# Designing an antibody against Immunity protein 53

The target, bacterial Immunity protein 53: MWIPISLKKLENLILSGELELEDELLNFWNLIKIEPRKWQEEEYGDEGGGFWVVAIFGNEVIYYNDIEDGFNISEYKTYGQIREYHCSQSELNWTVIGLYERIKIKN

The starting antibody Fv: VH: QVQLVQSGAEVKKPGASVKVSCKAFGYTFTDYFIHWVRQAPGQGLEWVGWIKVENGYTRYAQKFQGRVTMTRDTSISTAYMELSRLRSDDTAVYYCARRPKGGFSAFDSWGQGTMVTVSS VL: DIQMTQSPSSVSASVGDRVTIACQASQYIYFNLNWYQQRPGKAPQLLIYAASKLQSGVPSRFSGSGSGTDFTLTINSLQPEDFATYYCQQVNSYPVTFGGGTKLEIK

Backbone model:
Amino acid sequence: MWIPISLKKLENLILSGELELEDELLNFWNLIKIEPRKWQEEEYGDEGGGFWVVAIFGNEVIYYNDIEDGFNISEYKTYGQIREYHCSQSELNWTVIGLYERIKIKN
Amino acid sequence: QVQLVQSGAEVKKPGASVKVSCKAFGYTFTDYFIHWVRQAPGQGLEWVGWIKVENGYTRYAQKFQGRVTMTRDTSISTAYMELSRLRSDDTAVYYCARRPKGGFSAFDSWGQGTMVTVSS
Amino acid sequence: DIQMTQSPSSVSASVGDRVTIACQASQYIYFNLNWYQQRPGKAPQLLIYAASKLQSGVPSRFSGSGSGTDFTLTINSLQPEDFATYYCQQVNSYPVTFGGGTKLEIK
């Protein structure tokens, strides 16, 4: 069982990533960000009460993975349920770039 | 200067166990994961698993689940990998490598490798 | 499991040449790809992380590009010390997997 990140530490990580975003990427982030909310992840996340979701766009979310100590992207079908556990870890700015590029390919 | 120093070469018979050590220098050991990767002679790289140094949590590749145990001793900045029920196809160089708890998932420093030979 | 296919498996080139090495993922991995150099008898060394970021201390003649499934490592102005085997590594999903390697021989 892992110990969840505090909201204060998470908010500091979000701020650090935001400072690295400019222009259209910053605008994109501001459109998709949400107040952090815990979503379930059955494979590993539920051992610590789920993962913090910090952004939603379409059927994709950005969440913080407390096990890997970094931000990840996942598709979802059911609100509140993270579908994909990724082993990657990234600072928020890289994760936002990744989602932005993914959306361009899907369109 | 960041350095990972591994224990010396081992020769083992099938069915035995081996424990490889990886001592860390020049950085805050608890700020990193230690991964283990092996390379059979003339072959590519195969991921074995990791240990999160801060809390001792582990993740193993399914192939090694039940045969591998990864541990660490933070008082001497040393990680360990023990592989049991050895067989000839476990013959490989075993590397430890660190991955930061922040930033991006990459193995930015590697040990020199430990040759483990399993022969009848 | 995500398969990483490298091409070519080997290449011979002269000092000063430009060499490109390709890596293809069997699934979408965003930019969750690293490149390593392994000289004969030595441990791998990190060259490129996050598809395109140059690791500290790595010469600027090395560069990476790509995202999603198709990635490229480029060596500009090949040097004698670049004789080595190069591996890509995906860090998107467990198990972490590496490409089969590309052996670079310098004429």

The site spans the target's acidic loop around E68 and D69, a loop from Y85 to E91, and a helix carrying W94, I97 and R102. Numbering is sequential along each chain and follows no antibody scheme.

All structures and effects on binding are computed predictions, not measurements. Each step mutates the parent, the best design so far, and is compared with it.

## The heavy chain around the acidic loop

What does heavy-chain W50R/K101R do? It scores above the starting design and becomes the parent. Heavy-chain position 50 trades packing against target I67 for a salt bridge to E68, while position 101 stays against target D69 and adds a salt bridge to it. Pairing these acids with arginines probably helps, though this step cannot divide the credit.

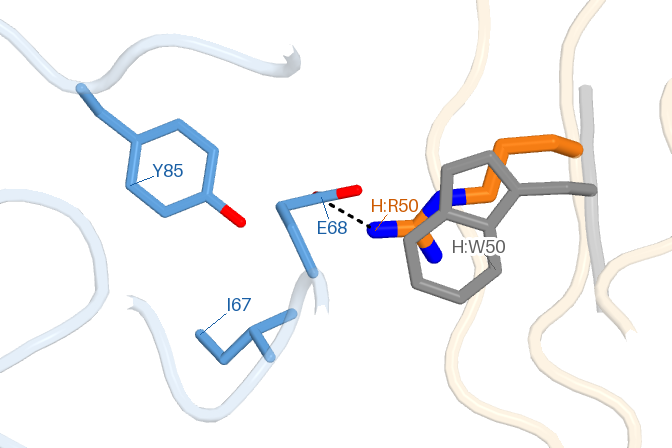
Heavy-chain W50R near target I67, E68 and Y85, with the old side chain gray, the new one orange and target residues blue. Throughout, dashed lines are the polar contacts of just the one model drawn; the text counts only contacts that most of the models share.

How does heavy-chain R59L/R101N fare? It scores about level with the parent, which stays. The leucine still rests on target Y44 but cannot hydrogen-bond to it, and the asparagine gives up the salt bridge to target D69. Neither bond appears essential here.

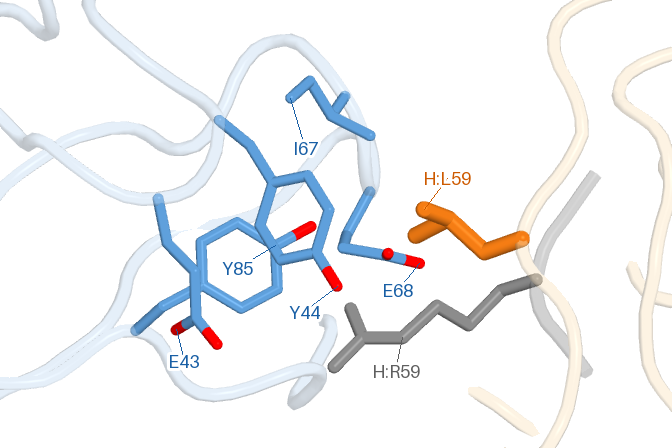
Heavy-chain R59L near target E43, Y44 and Y85.

What comes of heavy-chain Y57L/R99Y? The pair scores above the parent and is carried forward. Heavy-chain position 57 leaves target Y44, E47 and I67 and only grazes M1 and W2. Heavy-chain Y99 lies against target Q89, replacing a hydrogen bond to it and a salt bridge to E68. With heavy-chain R50 already at that acid, a second arginine may be unnecessary, but the contacts do not clearly explain the gain.

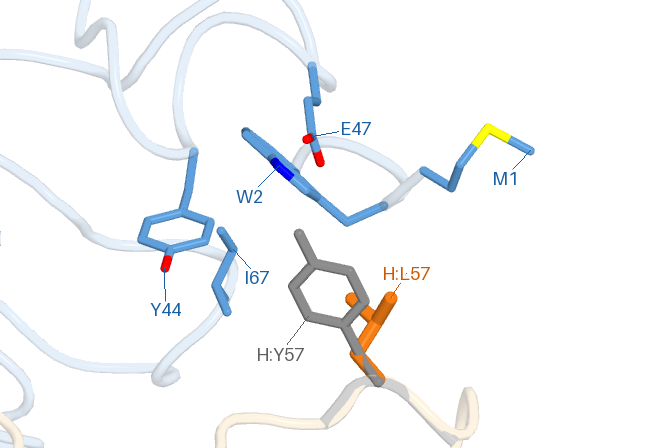
Heavy-chain Y57L near target M1, W2, Y44, E47 and I67.

## Both chains across the loops and helix

What happens with light-chain Y94A? It scores far below the parent. The tyrosine hydrogen-bonds to target E68 and packs against E68, Y85 and C87, whereas alanine scarcely reaches C87. This lone mutation suggests that a ring bridging the two target loops matters greatly.

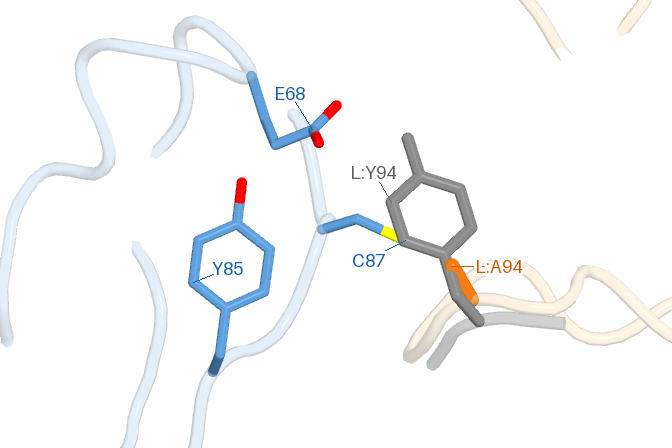
Light-chain Y94A near target E68, Y85 and C87.

And heavy-chain Y99H/R101A? This design scores far below the parent. Histidine swaps packing on target Q89 for a hydrogen bond, and alanine touches target D69 without pairing with its charge. Since losing that salt bridge is tolerated in the R59L/R101N step, the histidine is the likelier cause.

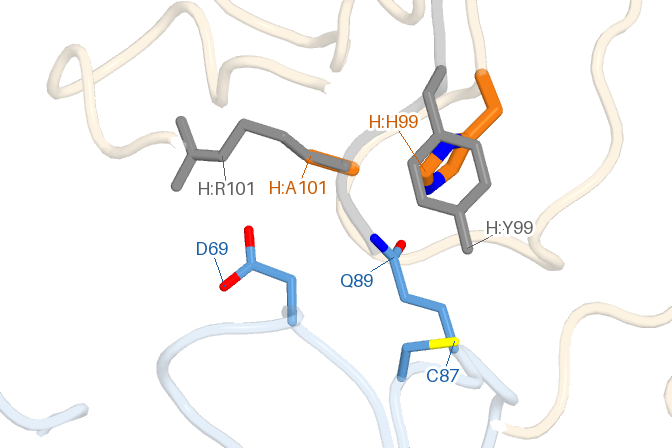
Heavy-chain Y99H/R101A near target D69, C87 and Q89.

Where does heavy-chain R50W with light-chain F31Y land? It scores far below the parent. Tryptophan covers target I67 and E68 but cannot form the E68 salt bridge. On the helix, the new tyrosine retains target I97, G98 and E101 and loses W94. Either loss could be responsible.

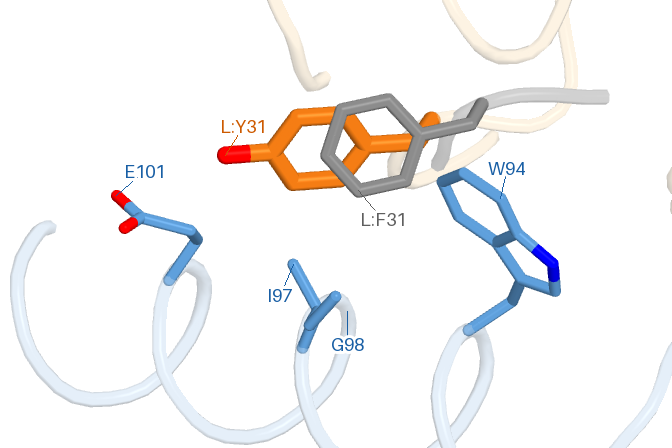
Light-chain F31Y near target W94, I97, G98 and E101.

How about heavy-chain L57I with light-chain V91L? Together they score below the parent. Isoleucine settles against target W2, while light-chain position 91 still only brushes target C87 and S88. These contacts explain little, although light-chain Y94 also loses its packing on target Y85.

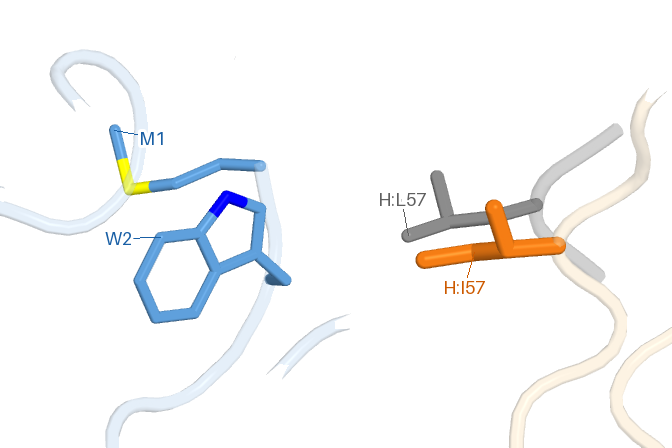
Heavy-chain L57I near target M1 and W2.

What does light-chain F31L do alone? It scores below the parent. Phenylalanine lies across target W94, I97, G98 and E101, but leucine merely skims I97 and G98. A broad, flat ring seems to cover this helix face better than a branched side chain.

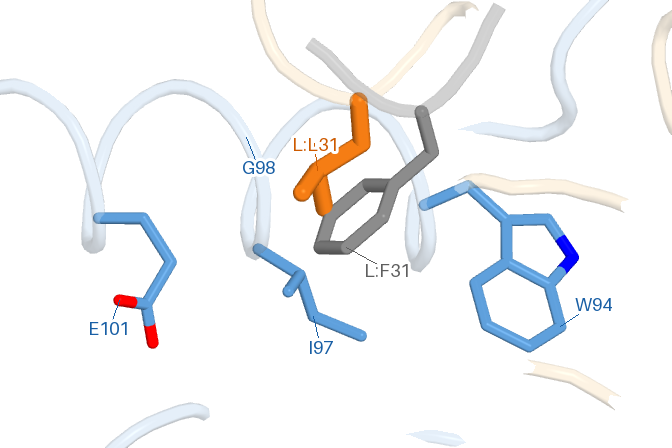
Light-chain F31L near target W94, I97, G98 and E101.

What if heavy-chain Y99H joins light-chain Y94G? The result scores far below the parent. Histidine both packs and hydrogen-bonds with target Q89, but glycine abandons target E68 and Y85 and hardly meets C87. The missing light-chain ring could account for the drop, as with alanine, and the histidine may add to it.

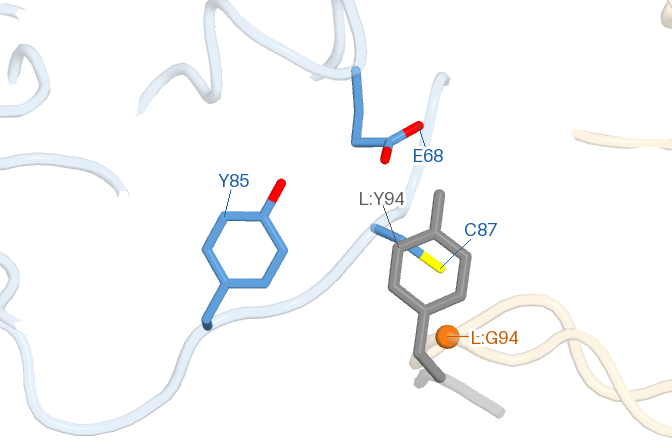
Light-chain Y94G near target E68, Y85 and C87.

## Around target E68, D69 and Q89

Does heavy-chain P100R/R101L change anything? It scores about the same as the parent and is not kept. Heavy-chain position 100 loses its backbone hydrogen bond to target Q89, and the leucine leaves target D69 without finding another lasting contact. Again, the salt bridge from heavy-chain R101 looks dispensable.

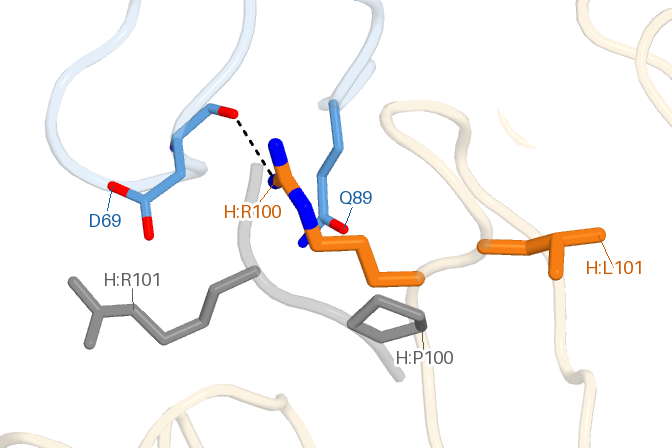
Heavy-chain P100R/R101L near target D69 and Q89.

What follows from heavy-chain R50W/Y99R, which restores two starting residues? The design scores below the parent. Tryptophan returns to target I67, while the arginine takes over the salt bridge to target E68 and hydrogen-bonds to Q89. That substitute bridge may be why the drop is smaller than in the earlier step containing heavy-chain R50W.

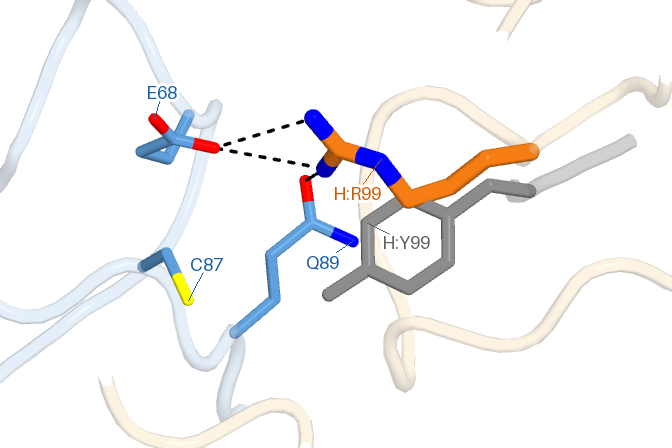
Heavy-chain Y99R near target E68, C87 and Q89.

How does heavy-chain R50Y with light-chain V91I compare? It scores far below the parent. Tyrosine offers target E68 a neutral hydrogen bond in place of a salt bridge, and light-chain position 91 remains at the fringe of target C87 and S88. The lost charge is the likelier cause, though it is not tested alone.

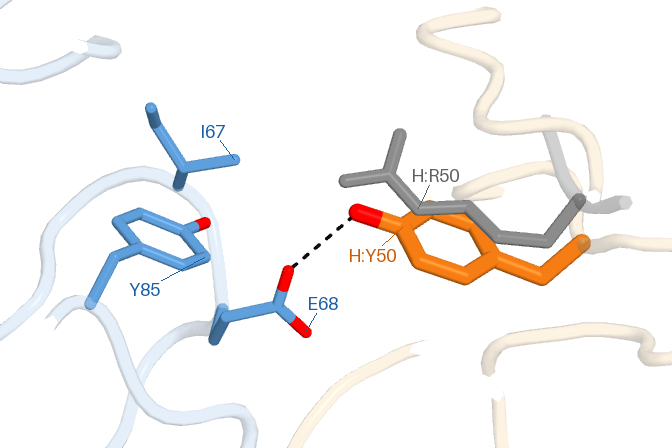
Heavy-chain R50Y near target I67, E68 and Y85.

## The target's S88 loop and N-terminus

What is the effect of light-chain N32D? It scores above the parent and is carried forward. Aspartate hydrogen-bonds to target S88 as asparagine does, and its charge may make it a better acceptor for the serine hydroxyl. Shifts elsewhere may contribute: heavy-chain F104 gains packing on target W94, and light-chain Y30 gains a hydrogen bond to target R102.

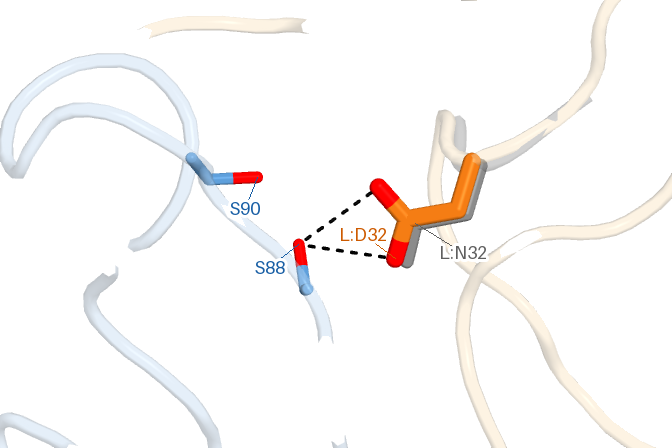
Light-chain N32D near target S88 and S90.

What about heavy-chain F104I? It scores on a par with the parent, which is retained. The ring's packing against target S90 and W94 gives way to a glancing contact with Q89, so that packing apparently adds little.

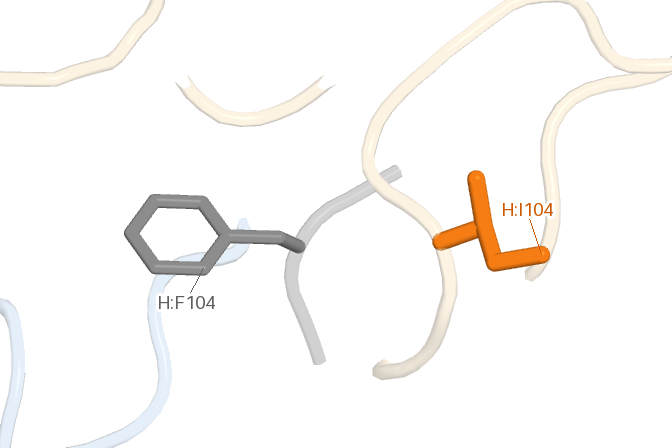
Heavy-chain F104I, with the old binder overlaid on the new pose and no target residue near enough to draw.

How does heavy-chain L57E turn out? It scores far below the parent. Leucine rests against target W2 in this parent, whereas glutamate only brushes target I67. Losing a hydrophobic contact while bringing negative charge toward the acidic loop plausibly explains the fall.

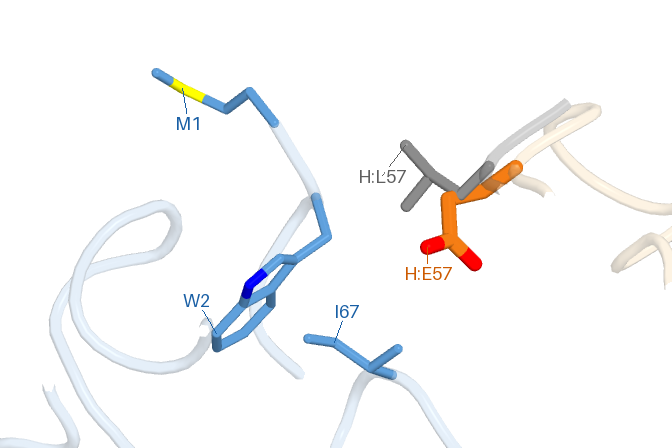
Heavy-chain L57E near target M1, W2 and I67.

What does heavy-chain G103D bring? It scores roughly even with the parent and is not adopted. The backbone hydrogen bond to target Q89 survives, and the neighboring heavy-chain residues form more. The aspartate also presses against target E91, where repulsion may cancel any gain.

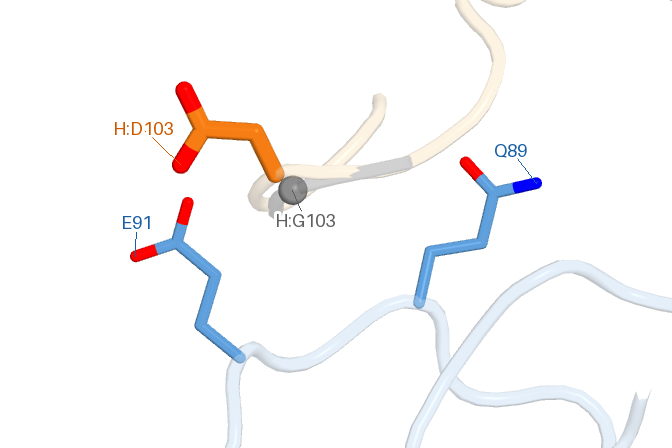
Heavy-chain G103D near target Q89 and E91.

## The whole interface

The best design carries heavy-chain W50R/Y57L/R99Y/K101R and light-chain N32D. It scores far above the start, and its interface is predicted with confidence.

Its sequence: VH: QVQLVQSGAEVKKPGASVKVSCKAFGYTFTDYFIHWVRQAPGQGLEWVGRIKVENGLTRYAQKFQGRVTMTRDTSISTAYMELSRLRSDDTAVYYCARYPRGGFSAFDSWGQGTMVTVSS VL: DIQMTQSPSSVSASVGDRVTIACQASQYIYFDLNWYQQRPGKAPQLLIYAASKLQSGVPSRFSGSGSGTDFTLTINSLQPEDFATYYCQQVNSYPVTFGGGTKLEIK

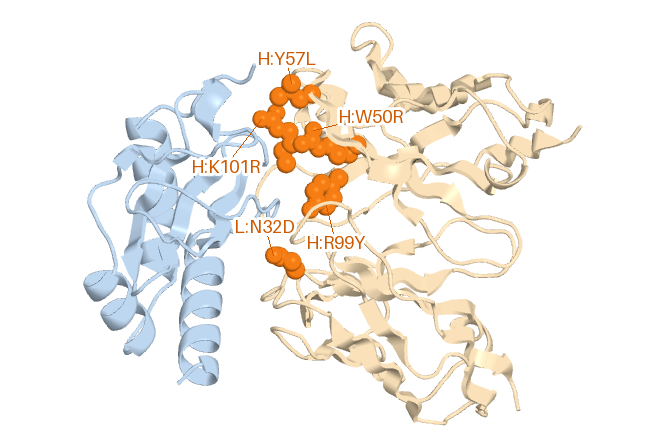
The final complex, with the target pale blue, the binder pale orange and side chains that differ from the start as orange spheres.

What does this target want from a binder? The predictions favor surrounding target E68 with a positive charge from heavy-chain R50 and a ring and hydroxyl from light-chain Y94. On the other loop, they favor heavy-chain Y99 against target Q89 and light-chain D32 accepting a hydrogen bond from target S88. Light-chain F31 suits the helix, and leucine suits heavy-chain position 57 near target W2. The case for heavy-chain R50 and Y99 rests on paired mutations only.

The predictions disfavor neutral aromatics at heavy-chain 50, histidine at heavy-chain 99, an acid at heavy-chain 57, and removal of the ring at light-chain 31 or 94. Heavy-chain positions 59, 100, 101, 103 and 104 look more forgiving, as each accepts a substitution with little change in predicted binding.